# Editing a minibinder against a Niveibacterium NUDIX hydrolase

This site on a NUDIX hydrolase from Niveibacterium posed a problem of mixed chemistry. Nonpolar side chains lay near arginines and glutamates, so a binder had to cover greasy surface while accommodating charges of both signs. The starting point was a 67-residue minibinder with three helices. All structures and binding outcomes described here came from computer prediction, not measurement.

Target sequence: MTTPDPAALPARPAARLIVLDASDRVLLFRFCHSTGPLAGSNFWATPGGALMPGESWRDAAARELREETGLAGLAIGPELGERSFAMPLPDGTWVRAEERFYLVRTTHTEIRHDGWSEAERCIMQEHRWWSADALAAAHNERFPRMLPELLAAAARTR

Starting binder sequence: MTKKQLEKLYELAFSELEYLIKEGKELGLSKEEFEKKAYEVAEDFFKGKGVDYQMLVDAAVDYYESQ

This is the structural model for those sequences.
């Protein structure tokens, strides 16, 4: 069975956030400790999620930031990058996943998990602020594939 | 689990399967070896959650073969 052409699929847009603290550490969330093909690996993800009907990209970014981190009142900065790919959904339909990544800078690093549902608590175990050195030194960690280029873009955007 | 949360989990799982595709090609895994590992990844995300992930695995294997 061949994966459908993304151009022919209905769009499912999602806003993602690259959240940096004053030391340029990036906020990532660890989801379920995996025993998959590389046993012992931890999987990390940026905060974010799908747009609601009628929602702008930046409004979705702001909402997801508040829901997943508890951070409020922060400006949603410039778009750092995009990607698009065909993806099956749980109901068996196919969509064109469209992701846009927005920069957020914060001086406040306290992350609140009380907005997480029970299901999120089952898949999102913890958060961590990752320095560039720590990212480069990690051996058993899996980071979003686009993360290095997004962080480079953030460094140019000040 | 809400529809939004299930879709988020699907996104994360498929993103990990895309990563596995790249690693599998670097390691020279056969289709069968890749498929076994793809099932392990999918089970790590979905085991015990009442979610049918077969379509995710099938999509990953199809993509792997097309590379």
């Amino acid at each position: 069975m061949t994966t459908p052409d993304p151009a022919a699929l209905p769009a499912r847009p999602a806003a993602r956030l690259i959240v940096l603290d004053a030391s340029d550490r990036v906020l990532l969330f660890r989801f379920c400790h995996s025993t998959g093909p590389l046993a012992g690996s931890n999987f990390w993800a940026t905060p974010g999620g799908a747009l609601m009907p009628g929602e702008s990209w930046r409004d979705a970014a702001a909402r997801e930031l508040r829901e997943e981190t508890g951070l409020a009142g922060l400006a949603i900065g410039p778009e750092l990058g995009e990607r698009s790919f065909a993806m099956p959904l749980p109901d068996g339909t196919w969509v064109r996943a469209e992701e846009r990544f927005y920069l957020v800078r914060t001086t406040h690093t306290e992350i609140r998990h009380d907005g997480w549902s029970e299901a999120e608590r089952c898949i999102m175990q913890e958060h961590r602020w990752w320095s560039a050195d720590a990212l480069a030194a990690a051996h058993n960690e899996r980071f979003p594939r686009m993360l290095p280029e997004l962080l480079a873009a953030a460094a140019r955007t000040r | 689990m809400t529809k939004k949360q299930l879709e988020k989990l699907y996104e994360l799982a498929f993103s990990e399967l895309e990563y596995l595709i790249k690693e599998g090609k670097e390691l020279g895994l056969s289709k069968e070896e890749f498929e076994k590992k793809a099932y392990e990844v999918a089970e790590d995300f979905f085991k015990g959650k009442g979610v049918d992930y077969q379509m995710l695995v099938d999509a990953a294997v199809d993509y792997y073969e097309s590379q």

The binder's first helix ran along the site, while its third helix lay by the target's Pro88 and N-terminus. Each design made one edit to the baseline, meaning the best binder up to that point.

## F45I

The F45I form of the binder was predicted to grip the target just as tightly as the starting baseline. In the second helix, Phe45 had touched the target's Phe31, whereas isoleucine found no lasting partner. That aromatic contact appeared dispensable, and the baseline stayed as it was.

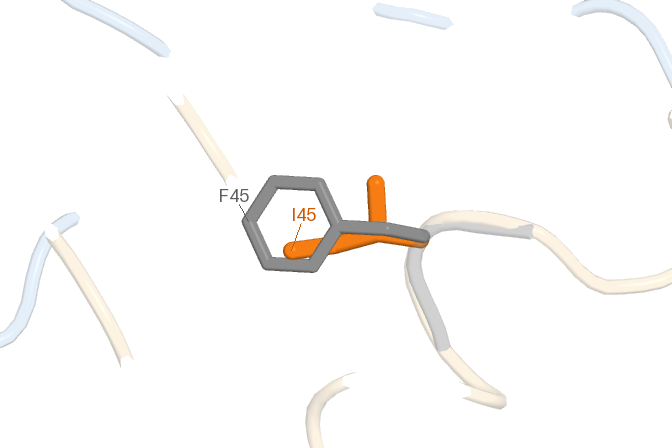
F45I, with the old binder overlaid on the new pose, shows the old side chain in gray and the new in orange, while target residues, blue in the close-ups, are too distant to appear here. Dashes in these pictures mark polar contacts in a single prediction; a bond that most other predictions lack is treated as absent in the text.

## M55I

In the M55I variant, the binder's predicted hold on the target was stronger. Met55, in the third helix, had rested against the target's Pro88 and Gly92. Isoleucine kept those contacts and added the target's Met1. Its branched, less flexible side chain may have fitted this nonpolar surface more snugly. M55I entered the baseline.

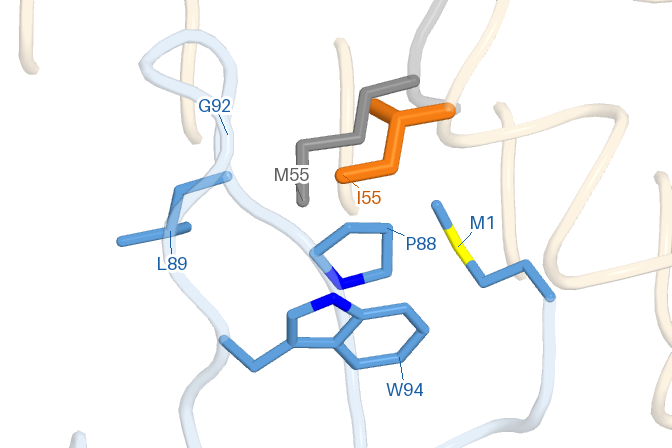
M55I is shown with target residues Met1, Pro88, Leu89, Gly92 and Trp94.

## E7D

Predicted binding after E7D was worse than that of the baseline. Glu7, in the first helix, had formed a salt bridge with the target's Arg12 and lain against its Leu89 and Pro90. Aspartate kept the bridge but lost the nonpolar contacts, probably because it is one carbon shorter. New hydrogen bonds from the binder's Ser15 did not compensate, and Glu7 stayed.

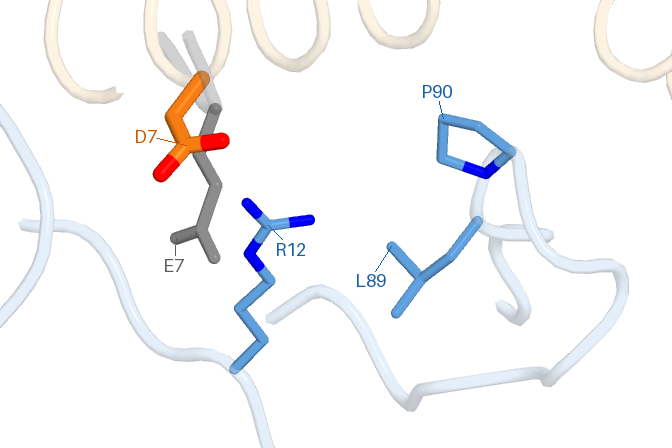
E7D is shown with target residues Arg12, Leu89 and Pro90.

## I55V

Next to the baseline, the I55V variant was predicted to bind about equally well. Valine still met the target's Pro88 but no longer reached Met1 or Gly92. This cast doubt on the Met1 contact as the source of isoleucine's earlier gain; the branched shape shared by both residues may have mattered more. Ile55 was retained.

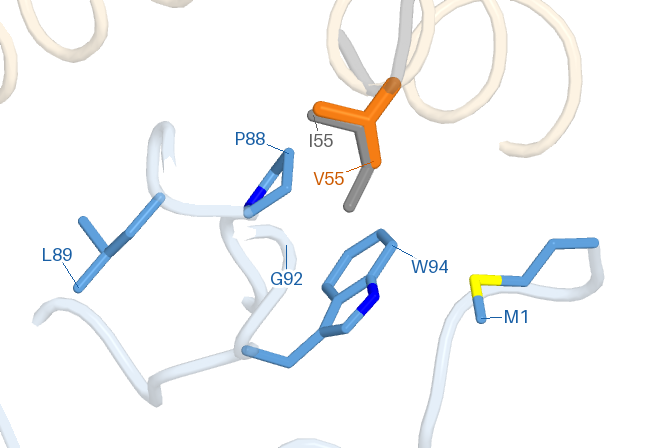
I55V is shown with target residues Met1, Pro88, Leu89, Gly92 and Trp94.

## F14V

The F14V form was predicted to grip the target less tightly. From the middle of the first helix, Phe14 had covered the target's Phe85, Met87 and Pro88. With valine, the complex could not be modelled reliably, so its contacts were unknown. Valine was plausibly too small for this patch, and it is also a poorer helix former. The edit was dropped.

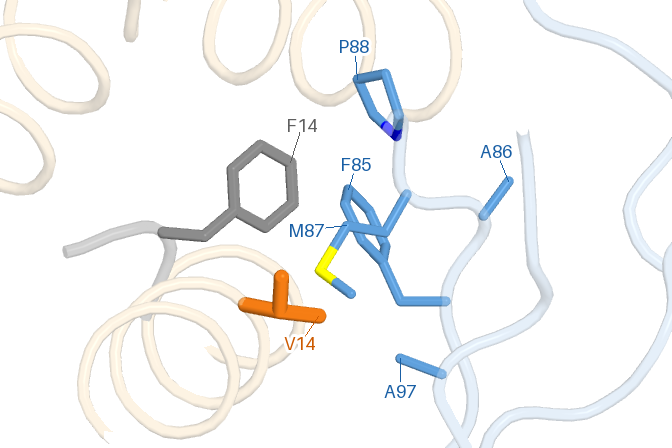
F14V is shown with target residues Phe85, Ala86, Met87, Pro88 and Ala97.

## D58I

In the D58I variant, the modelled hold on the target was essentially unchanged. Aspartate and isoleucine at this third-helix position both touched the target's Met1, and the binder's Tyr19 gained a contact with the target's Arg142. Chain ends are often mobile, which could explain why a greasier partner for Met1 brought nothing. Asp58 stayed.

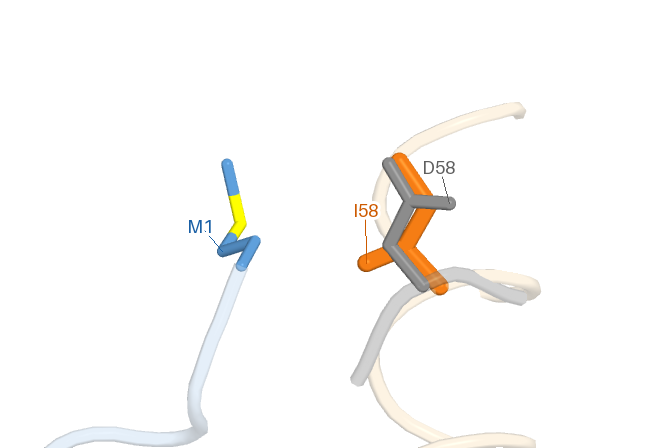
D58I is shown beside the target's Met1.

## L9Y

Computed binding after L9Y was on par with that of the baseline. Leu9, in the first helix, had made no persistent contact in this baseline. Tyrosine reached the target's Ile123, but the binder's Tyr10 lost touch with the target's Pro88. The changes may have offset each other, and Leu9 was kept.

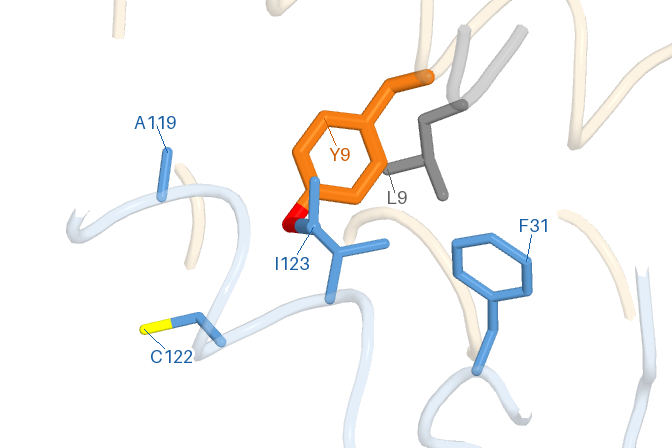
L9Y is shown with target residues Phe31, Ala119, Cys122 and Ile123.

## D58E

Next to the baseline, the D58E variant was expected to bind about as well. The longer acid only grazed the target's Met1, which aspartate had contacted. Together with D58I, this suggested that neither charge nor shape mattered much at binder position 58. The baseline did not change.

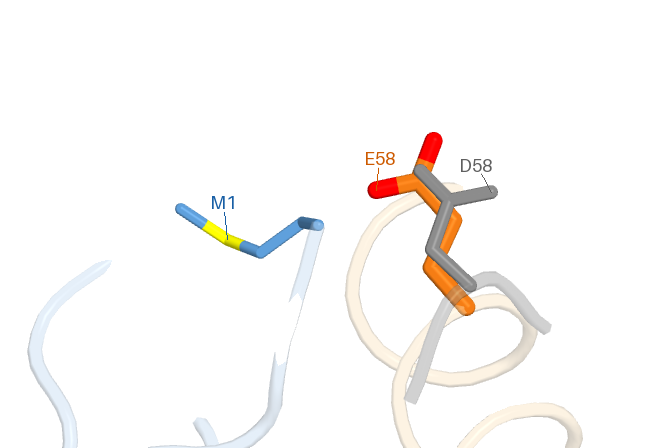
D58E is shown beside the target's Met1.

## F14Q

The F14Q form was predicted to grip the target far less tightly. In place of the ring that had covered the target's Phe85, Met87 and Pro88 stood a polar amide, and no trustworthy binding arrangement emerged. Burying an amide against nonpolar groups strips away water without replacing its hydrogen bonds, a likely reason that glutamine fared even worse than valine. Phe14 remained.

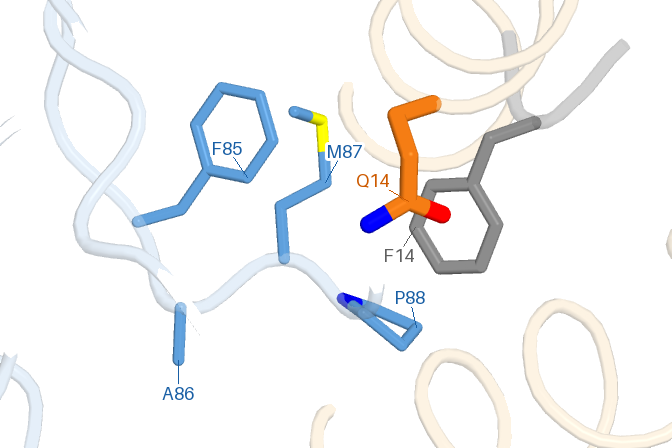
F14Q is shown with target residues Phe85, Ala86, Met87 and Pro88.

## K8R

In the K8R variant, the predicted hold was about the same. Lys8, in the first helix, had touched the target's Phe31, hydrogen-bonded to its Gly48 backbone and paired with its Glu68. Arginine instead bonded to the backbone of the target's Thr46 and approached the like-charged Arg16. Gains elsewhere, including a salt bridge from the binder's Asp44 to the target's Arg142, may have balanced the losses. Lys8 stayed.

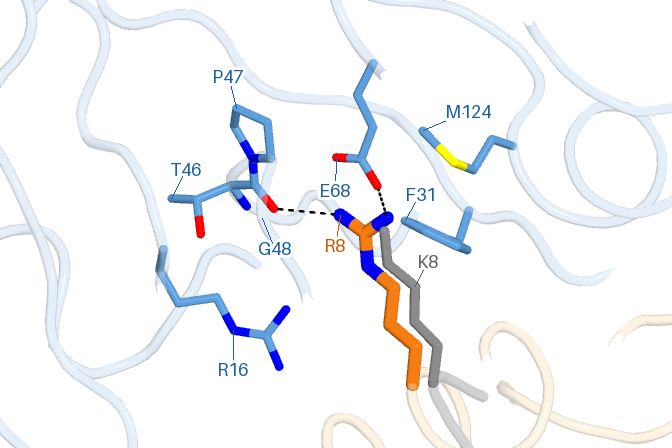
K8R is shown with target residues including Arg16, Phe31, Thr46, Gly48 and Glu68.

## Y10W

Predicted binding after Y10W was better than that of the baseline. Tyr10, in the first helix, had lain along the target's Pro88, Leu89 and Pro90. Tryptophan stayed against Leu89 and Pro90 and hydrogen-bonded to the Pro88 backbone. An indole offers both a broad nonpolar face and an NH donor, which probably suited this stretch.

Further along the helix, Ser15 gained hydrogen bonds to the target's Arg83 and Glu99, and Glu16 gained one to the target's Arg145 backbone. A few contacts disappeared, including that of the binder's Glu7 with the target's Pro90. Y10W joined M55I in the baseline.

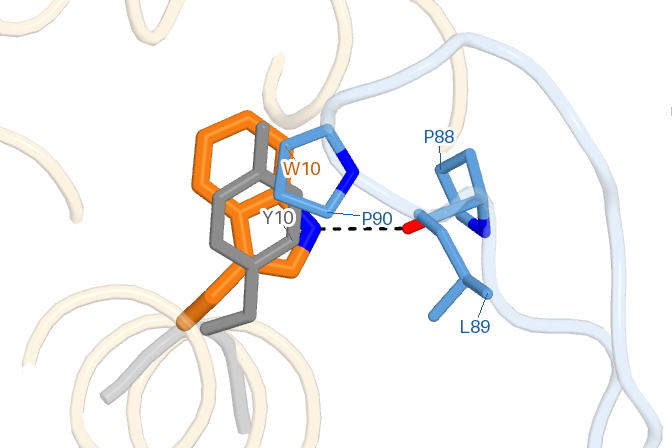
Y10W is shown with target residues Pro88, Leu89 and Pro90.

## Y19F

Next to the new baseline, the Y19F variant was predicted to bind worse. Tyr19, late in the first helix, had leaned on the target's Arg145 and Met146 and hydrogen-bonded to its Glu149. Phenylalanine kept the ring contacts and added the target's Arg83, but lacked the hydroxyl for that bond. The hydroxyl therefore seemed useful, although the binder's Lys8, Ser15 and Glu16 also lost polar contacts. Tyr19 was kept.

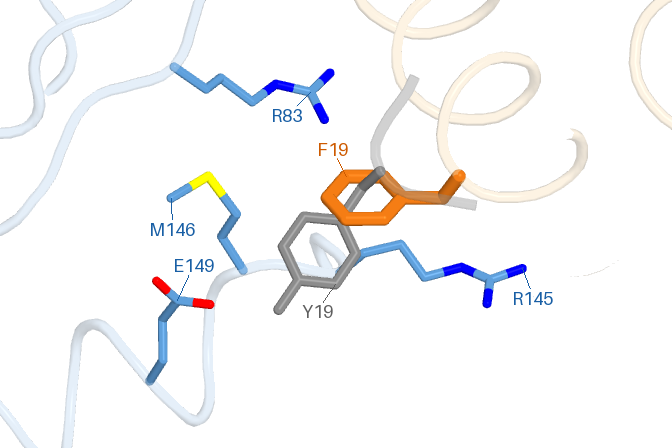
Y19F is shown with target residues Arg83, Arg145, Met146 and Glu149.

## E16F

The E16F form was expected to grip the target about as tightly as the baseline. Glu16, in the first helix, had touched the target's Pro144 and held its Arg145 through a salt bridge and a backbone hydrogen bond. Phenylalanine met the target's Leu38 and Phe43 instead, and the binder shifted position. Nonpolar contact apparently substituted for polar bonding at no net gain, so Glu16 stayed.

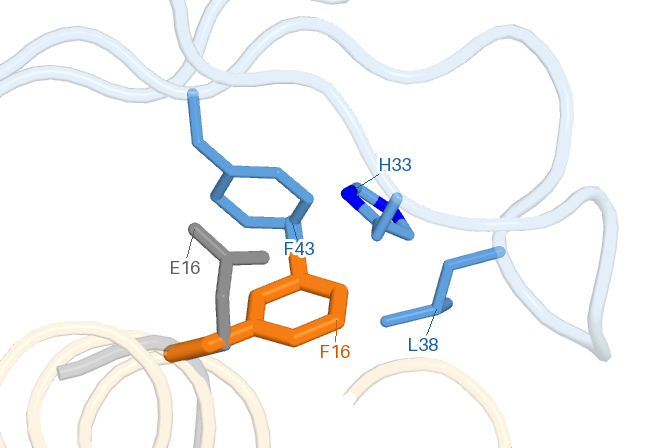
E16F is shown with target residues His33, Leu38 and Phe43, with the old binder overlaid on the new pose.

## F14L

In the F14L variant, the computed hold was roughly unchanged. Leucine kept the target's Met87 and Pro88 but lost Phe85, and the binder settled differently, giving up the hydrogen bonds from its Ser15 to the target's Arg83. Set beside valine and glutamine, this suggested a need for nonpolar reach more than aromaticity, though only leucine was tested with Trp10 in the binder. Phe14 was retained.

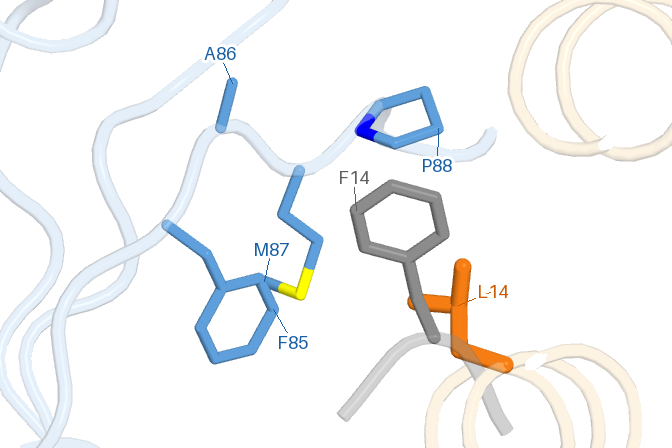
F14L is shown with target residues Phe85, Ala86, Met87 and Pro88.

## G48Y

Modelled binding after G48Y was worse than that of the baseline. The binder's Gly48, in the loop after the second helix, had no regular partner on the target. Tyrosine reached the target's Leu38, but the binder's Lys8, Ser15 and Glu16 lost polar contacts. Glycine permits backbone angles that strain other residues, so the edit may have disturbed the loop. It was discarded.

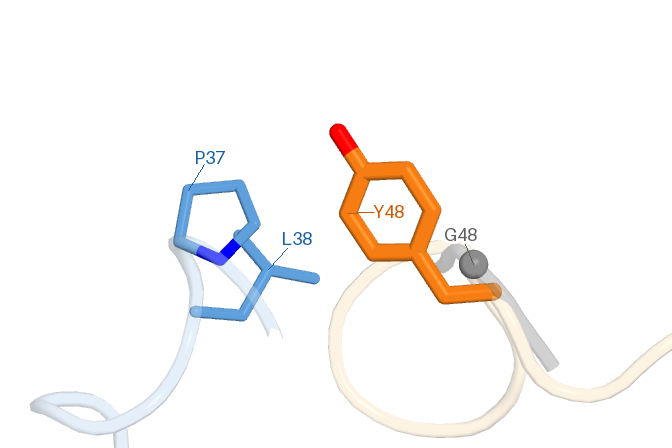
G48Y is shown with target residues Pro37 and Leu38, with the old binder overlaid on the new pose.

## E11Q

Next to the baseline, the E11Q variant was predicted to bind far better. Both side chains at this first-helix position touched the target's Met87. The binder's Glu7 gained a backbone hydrogen bond with the target's Arg12, but the contacts alone did not explain so large a gain.

In the starting design, Glu11 had paired with the target's Arg12 and Arg16 while sitting near the like-charged Glu99. Those salt bridges were absent from the current baseline. A neutral amide of similar size may have removed the cost of burying an unpaired charge near another acid. E11Q was carried forward.

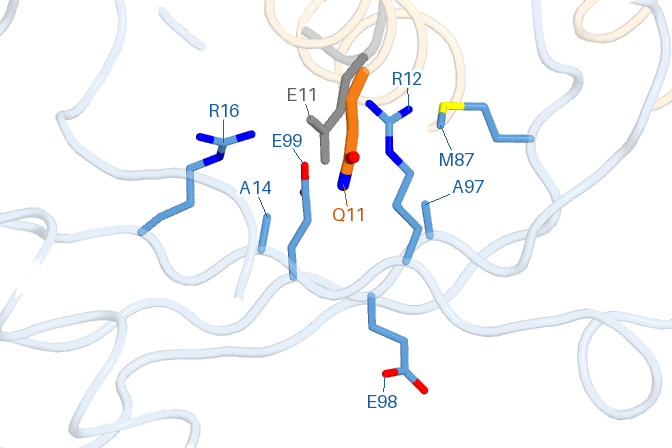
E11Q is shown with target residues including Arg12, Arg16, Met87 and Glu99.

## E18I

The E18I form was predicted to grip the target just as tightly as the updated baseline. Glu18, in the first helix, had bridged to the target's Arg83 and touched its Phe85. Isoleucine kept only the Phe85 contact. The salt bridge was perhaps worth little, or a greasier side chain made up for it. Glu18 stayed.

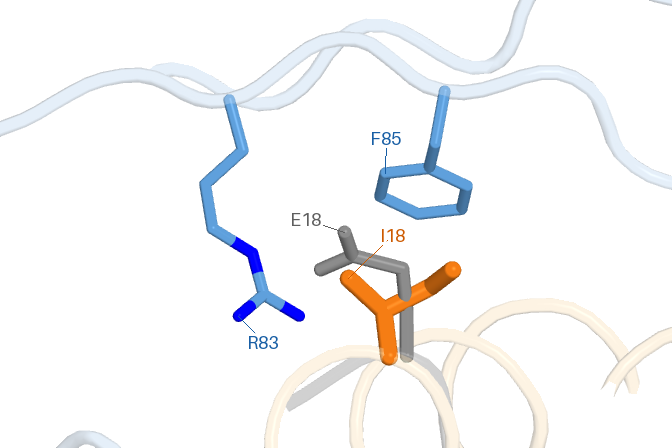
E18I is shown with target residues Arg83 and Phe85.

## Q5L

In the Q5L variant, the expected hold was about the same. Near the start of the first helix, glutamine and leucine both rested on the target's Ala119 and Ile123. Contacts elsewhere were exchanged, with the binder's Leu9 leaving Ile123 and meeting the target's Phe43. Extra hydrophobicity seemed to offer little here, and Gln5 was kept.

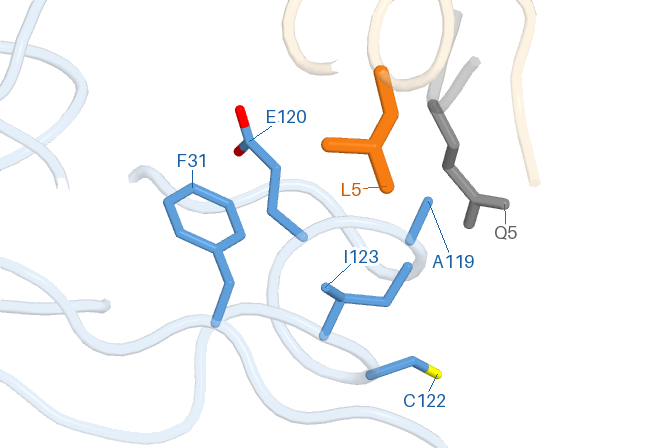
Q5L is shown with target residues including Ala119, Glu120 and Ile123.

## T2S

Predicted binding after T2S was on par with that of the baseline. Thr2, at the binder's N-terminus, had made no sustained contact, and serine merely brushed the target's Ala119. A methyl group so far out probably mattered little, and the edit was not adopted.

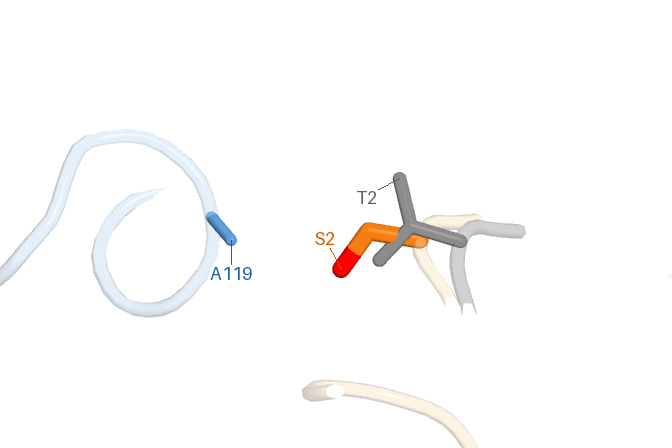
T2S is shown beside the target's Ala119.

## The resulting binder

The best design combined M55I, Y10W and E11Q. It was predicted to bind far better than the starting binder, and its interface was modelled with confidence.

Final binder sequence: MTKKQLEKLWQLAFSELEYLIKEGKELGLSKEEFEKKAYEVAEDFFKGKGVDYQILVDAAVDYYESQ

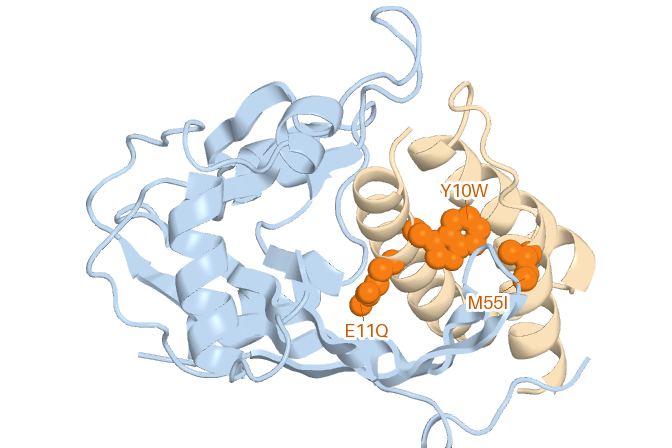
The whole final complex is shown with the target in pale blue, the binder in pale orange and the side chains that differ from the start as orange spheres.

## What the predictions favored against this target

The binder's first helix carried most of the interface, and the predictions favored nonpolar cover for the target's stretch from Phe85 to Pro90. That meant phenylalanine or leucine at binder position 14, and tryptophan at position 10, where it could also bond to the target's backbone. From the third helix, isoleucine or valine at position 55 suited the target's Pro88.

Among the binder's polar positions, the models preferred neutral glutamine at 11, the longer acid glutamate at 7, and tyrosine at 19, whose hydroxyl met the target's Glu149. Edits at binder positions 2, 5, 8, 9, 16, 18, 45 and 58 made little predicted difference, even when they removed a salt bridge.

The predictions argued against a small or polar residue at binder position 14, a negative charge at 11, a shorter acid at 7, loss of the hydroxyl at 19, and a bulky ring in place of the loop glycine at 48.